# Substitutions in a minibinder against a bacterial abasic site processing protein

The target was a bacterial abasic site processing protein, from a family that recognizes DNA sites lacking a base.

Target sequence: MCGRYRRTTSEEELARVYHIPIPKQPDLPISYNIAPSQKVLTIRLNPQSRVRSLDALQWGLIPYWAKDPKVGYRTINARAETIDKAPSFREAFAKRRCLIPADGFYEWRKTAKPKLPFAIAMKDGRPFTFAGLWENWKDPESGEWLRTCTIITGEPNELVAQIHPRMPVILPEEHHAAWLEETDDGNLKELLIPYPADQMRMWEISPRVNTPKNDDPSLWEPFHSEATQTKTDALELLRE

The binder was an 80-residue minibinder with this starting sequence: GRQEDLEALFDIIDNERDLPIDEYAAQLAEAFAALGLEVIYAEDEDGEGLFAVENADGKSIHFFEPDAPSEDVRETIAEQ

The site on the target combined nonpolar surface at M1, A35, P36 and Y73 with many basic residues, including K70, R79, K110, K115 and K213. The binder met it with three strands, their adjoining loops and its third helix. All structures, and all judgments of whether binding rose, fell or held, were computed rather than measured.

## L50M, E54I and F63H

In the starting binder, L50 touched target M1, and F63 lay against target P36, S37 and Y73. Binder E54 formed a salt bridge with target K70 and a hydrogen bond with target Y73.

As a variant of the starting design, this was predicted to be a much weaker binder. M50 kept its contact, but I54 only rested against target Y73 and H63 reached only target P36. Lost polar bonds and reduced ring contact could both have contributed.

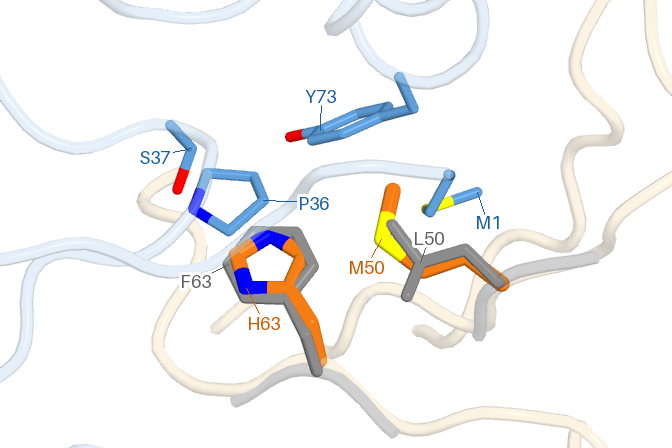
F63H and L50M beside target M1, P36, S37 and Y73, with old side chains gray, new ones orange and target residues blue. Each close-up shows one of several predicted models, with close polar atoms joined by dashes; some don't hold up in repeat predictions, and the text doesn't count them.

## E48Y, H62F and D72S

Binder E48 hydrogen-bonded to the backbone of target M1, H62 touched target P212, and D72 hydrogen-bonded to target N210 and T211.

With these substitutions, the binder ranked below the starting design in predicted binding. Y48 reached target H164, but all those hydrogen bonds disappeared and F62 found no lasting partner. The added aromatic surface apparently did not repay the losses.

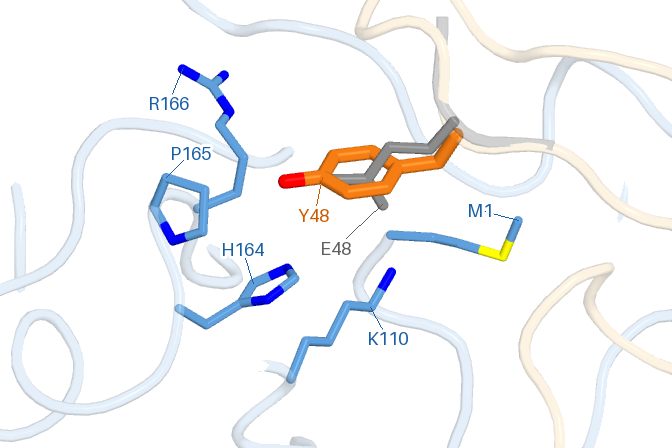
E48Y among target M1, K110, H164 and R166.

## E38Y and D46Y

Both binder carboxylates made salt bridges, E38 with target K70 and D46 with target R79.

The prediction for this pair was a large setback. Y38 had no stable contact, Y46 merely leaned on target R79, and neighboring binder E45 lost its hold on that arginine. Removing two negative charges from beside basic residues was the likely cost.

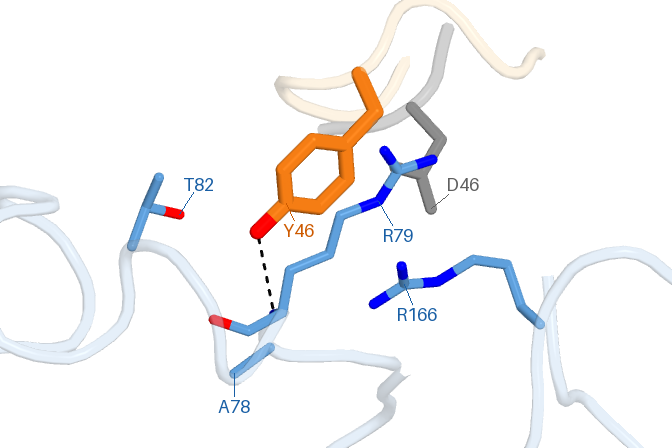
D46Y near target A78, R79, T82 and R166.

## E65M and A78E

Binder E65 paired with target K110 and K115, while binder A78, in the third helix, made no sustained contact.

As a result of these substitutions, predicted affinity was gained, and both were carried forward. M65 lay against target W108 and K115, whereas E78 remained unengaged. Methionine suits an indole ring and a lysine's hydrocarbon stem, making it the more obvious explanation, although E78 might have helped through overall charge.

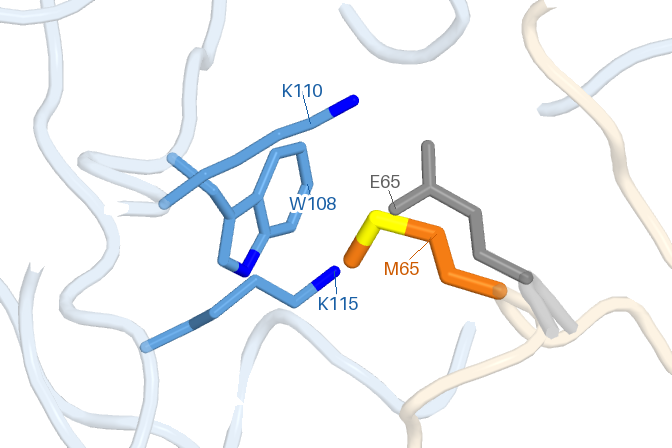
E65M beside target W108, K110 and K115.

## S60V and D67E

Binder S60 now hydrogen-bonded to target Y73, and D67 formed a salt bridge with target K115.

This variant was modelled as a far weaker binder than the best design so far. V60 touched target S37 and Y73 without the hydrogen bond, and E67 kept the salt bridge. Losing the hydroxyl may have mattered, but the contacts hardly explained so large a drop.

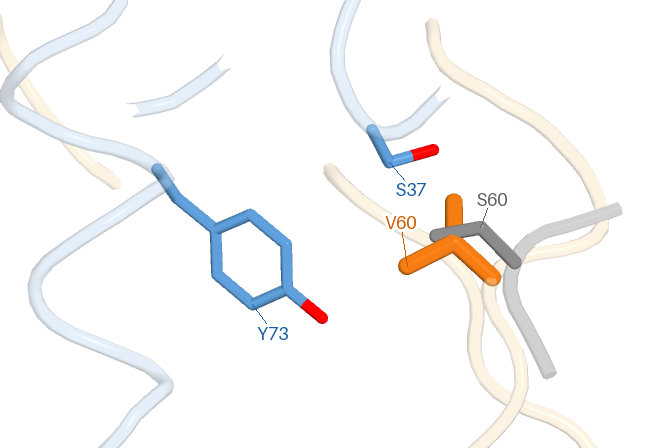
S60V next to target S37 and Y73.

## N55D, S60V and H62V

Binder N55 had no regular partner, S60 bonded to target Y73, and H62 touched target T211.

With these changes, expected binding fell below that of the best design so far. V60 again met target S37 and Y73, neither D55 nor V62 engaged the target, and binder D72 lost its hydrogen bond to target N210. A looser hold around that target segment may have contributed.

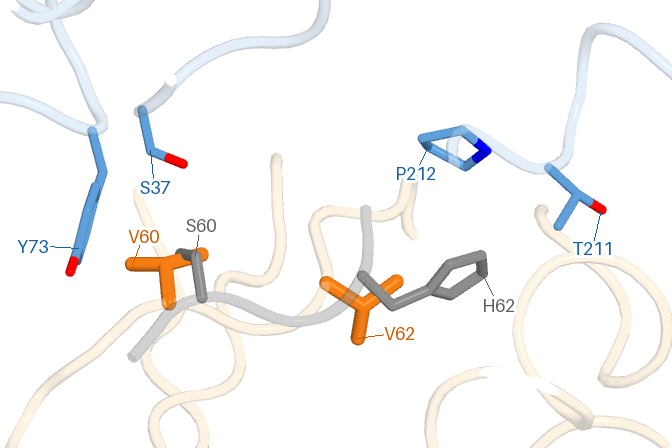
S60V and H62V with target S37, Y73, T211 and P212.

## A52F and H62I

Binder A52, on the second strand, touched target Y73, while H62, on the third, touched target T211.

In sum, the pair was a predicted setback. F52 spanned target P36 and Y73, but I62 only grazed target P212, and binder E45 and D46 both lost contacts with target R79. Perhaps the added bulk shifted how the sheet sat.

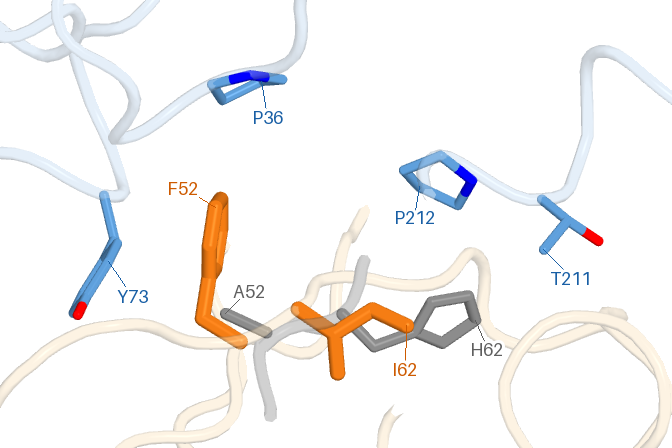
A52F and H62I with target P36, Y73, T211 and P212.

## E45Q, A52F and F63P

Binder E45 bonded to the backbone of target R79 and touched target F89. Binder A52 met target Y73, and F63 covered target A35, P36 and Y73.

Computed affinity rose as a result, and all three substitutions were kept. Q45 stayed against target R79, F52 covered target P36 and Y73, and P63 touched only target A35. Since F52 had fared worse alongside F63, the two rings may have competed for one patch, with proline now making room. No substitution was tested alone, however.

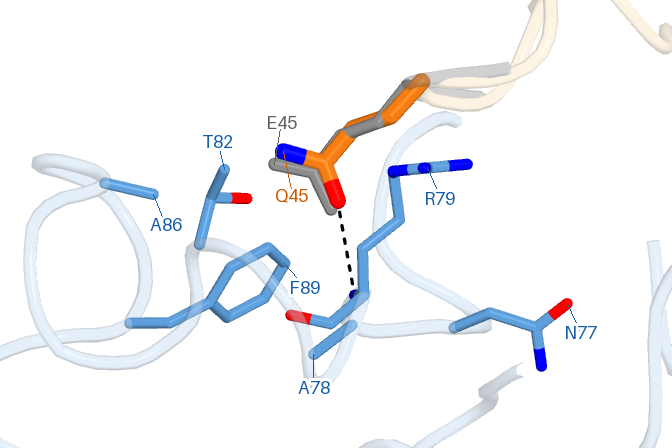
E45Q among target N77, A78, R79, T82, A86 and F89.

## I40V, F52W and E75D

Binder I40 lay against target K70 and Y73, F52 against target P36 and Y73, and E75 against target K213.

The variant was predicted to bind much more weakly than the best design so far. V40 kept its partners, D75 lost contact, and W52 additionally reached target S37 and I76. Binder S60 lost its hydrogen bond to target S37, and L50 left target P36, suggesting that the indole crowded its neighbors.

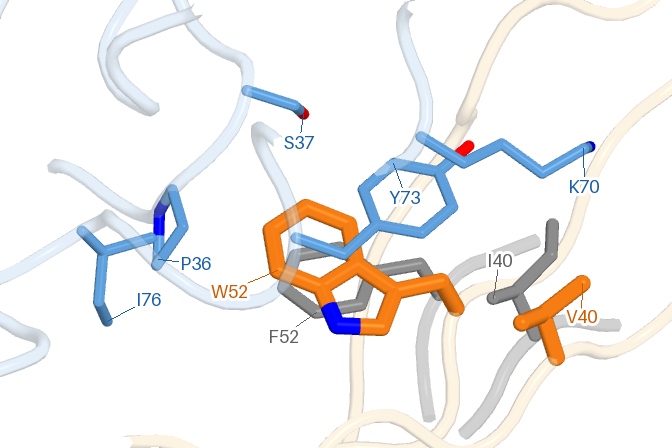
F52W and I40V with target P36, S37, K70, Y73 and I76.

## E54G and I61S

Binder E54 still linked target K70 and Y73, whereas I61 only brushed target S37.

With this pair, the binder ranked far below the best design so far in modelled binding. G54 lost those interactions, and S61 remained marginal. The missing carboxylate was a likely cause, though glycine and serine could also have destabilized their strands.

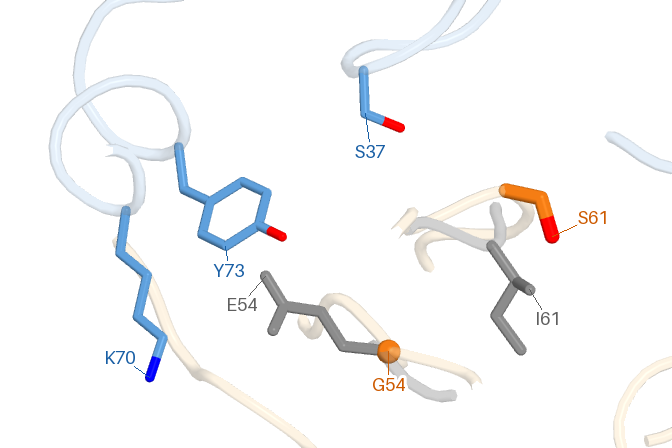
E54G and I61S near target S37, K70 and Y73.

## D44L and P63F

Binder D44 sat against target M1, and P63 against target A35.

The computed result was a severe setback. The variant could not be placed reliably on the target, so there were no contacts to interpret. Restoring F63 alongside F52 may have revived the suspected crowding, but D44L could also have been responsible.

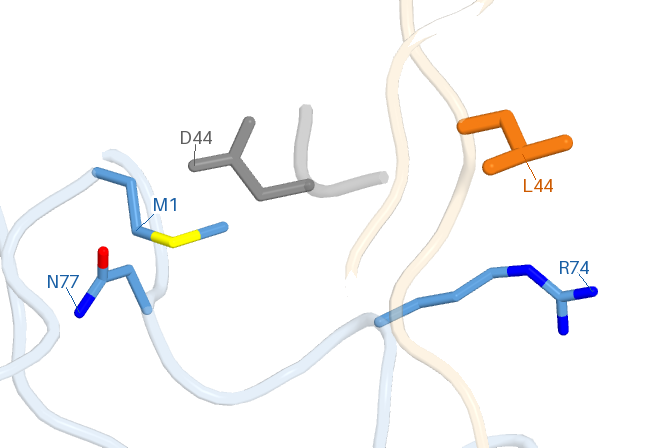
D44L near target M1, R74 and N77, with the variant superimposed on the earlier design's pose.

## D22E, S60V and H62I

Binder D22, in the second helix, had no lasting target contact. Binder S60 now hydrogen-bonded to target S37 and touched target Y73, while H62 met target P212 and K213.

These substitutions brought a gain in predicted affinity and were carried forward. V60 lay against target S37 and Y73, I62 settled on target P212, and E22 stayed unengaged. Both S60V and H62I had appeared in losing variants, so their nonpolar contacts may have paid off only together, or only once F52 and P63 were present. A contribution from E22 could not be excluded.

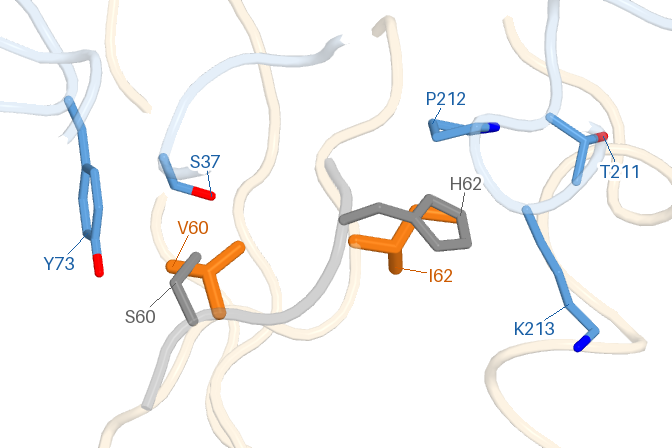
S60V and H62I with target S37, Y73, T211, P212 and K213.

## I40F, E54Y and V60H

Binder I40 touched target K70 and Y73, E54 made polar bonds to both, and V60 touched target S37 and Y73.

Relative to the best design so far, this was expected to be a much weaker binder. F40 added target R74, Y54 replaced the salt bridge to target K70 with a hydrogen bond, and neither Y54 nor H60 engaged target Y73. Losing the charge pair and uncovering that tyrosine probably outweighed the additions.

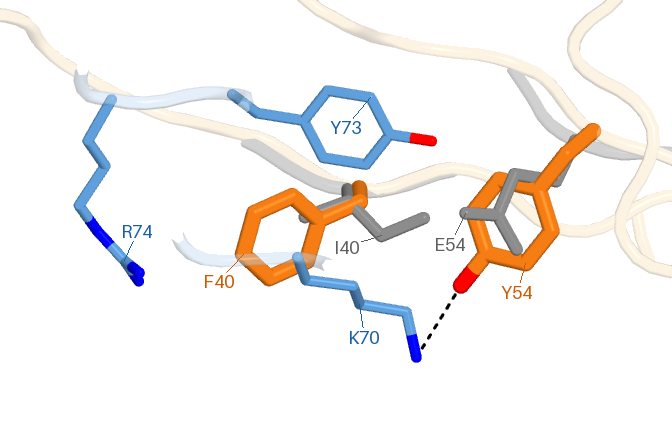
I40F and E54Y beside target K70, Y73 and R74.

## F52I, E54I and P63I

Binder F52 covered target P36 and Y73, E54 bonded to target K70 and Y73, and P63 met target A35.

With three isoleucines, predicted binding ranked far below that of the best design so far. I52 and I54 touched only target Y73, and I63 shifted to target P36. Binder E38 regained a salt bridge to target K70, but that apparently could not offset losing both E54 and the aromatic ring.

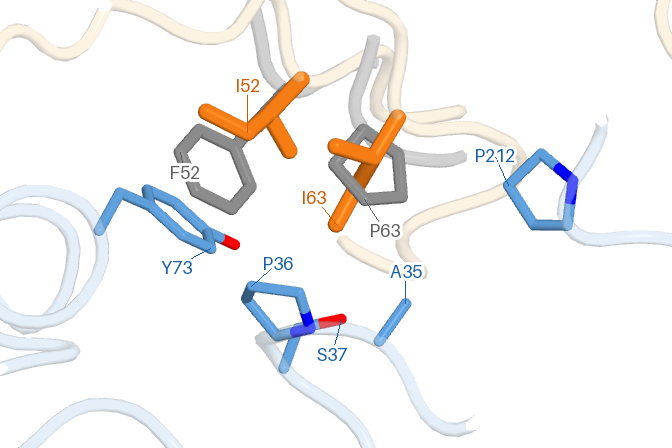
P63I and F52I with target A35, P36, S37, Y73 and P212.

## Q27L, I40V and E75D

Binder Q27 had no persistent contact, I40 touched target K70 and Y73, and E75 touched target K213.

Overall, the change was predicted to be neutral. L27 stayed unengaged, V40 kept both partners, and D75 only skimmed target K213. Tolerance of I40V and E75D here pointed toward F52W as the cause of the earlier large loss, although the surrounding design had since changed.

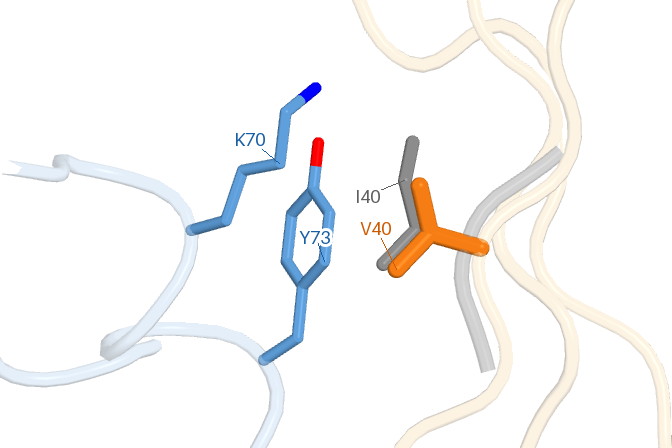
I40V beside target K70 and Y73.

## I40V, F52Y and E79D

Binder I40 touched target K70 and Y73, F52 covered target P36 and Y73, and E79 paired with target K213.

Predicted affinity was essentially neither gained nor lost, and the best design so far stood. V40 retained only target Y73, and D79 preserved the salt bridge. Y52 kept the ring contacts and added a hydrogen bond to the backbone of target Y73, which may only have repaid the cost of taking its hydroxyl out of water.

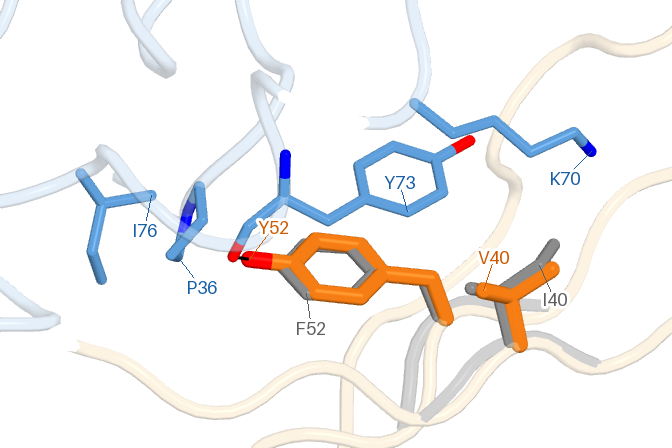
F52Y and I40V with target P36, K70, Y73 and I76.

## The final design: D22E, E45Q, A52F, S60V, H62I, F63P, E65M and A78E

The overall best design had a confidently modelled interface and was predicted to bind far better than the start.

Final sequence: GRQEDLEALFDIIDNERDLPIEEYAAQLAEAFAALGLEVIYAEDQDGEGLFFVENADGKVIIPFMPDAPSEDVRETIEEQ

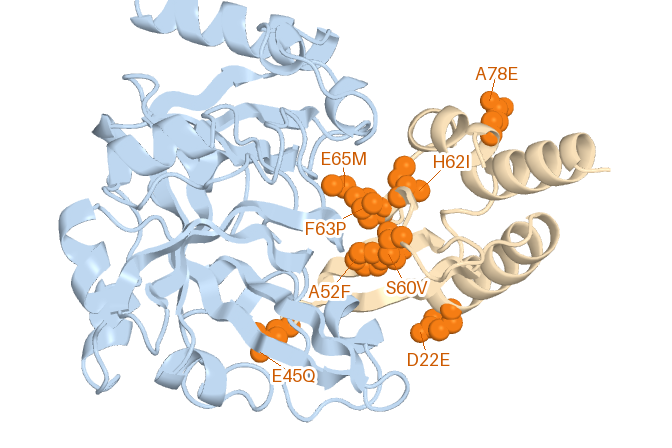
The final complex, with the target pale blue, the binder pale orange and side chains that differ from the start as orange spheres.

## What this target wants from a binder

The predictions favored nonpolar cover over target P36 and Y73, supplied by binder I40, A42, L50, F52 and V60. Phenylalanine or tyrosine suited binder position 52 when position 63 was a compact proline, and isoleucine or valine served at 40. Farther out, the favored design placed I62 against target P212 and M65 against target W108. These preferences emerged in combinations and may depend on their neighbors.

They also favored binder carboxylates facing the target's basic residues: D46 at target R79 and R166, E48 at target K110 and the M1 backbone, D67 at target K115, and either acid at position 79 for target K213. The most consistent case was binder E54, linking target K70 and Y73. Every variant replacing it was predicted to bind far worse, though each carried other substitutions.

The predictions argued against trading paired acids for aromatic rings, putting tryptophan at binder position 52, or having phenylalanine at both 52 and 63. Larger side chains often reached more of the target without improving predicted binding.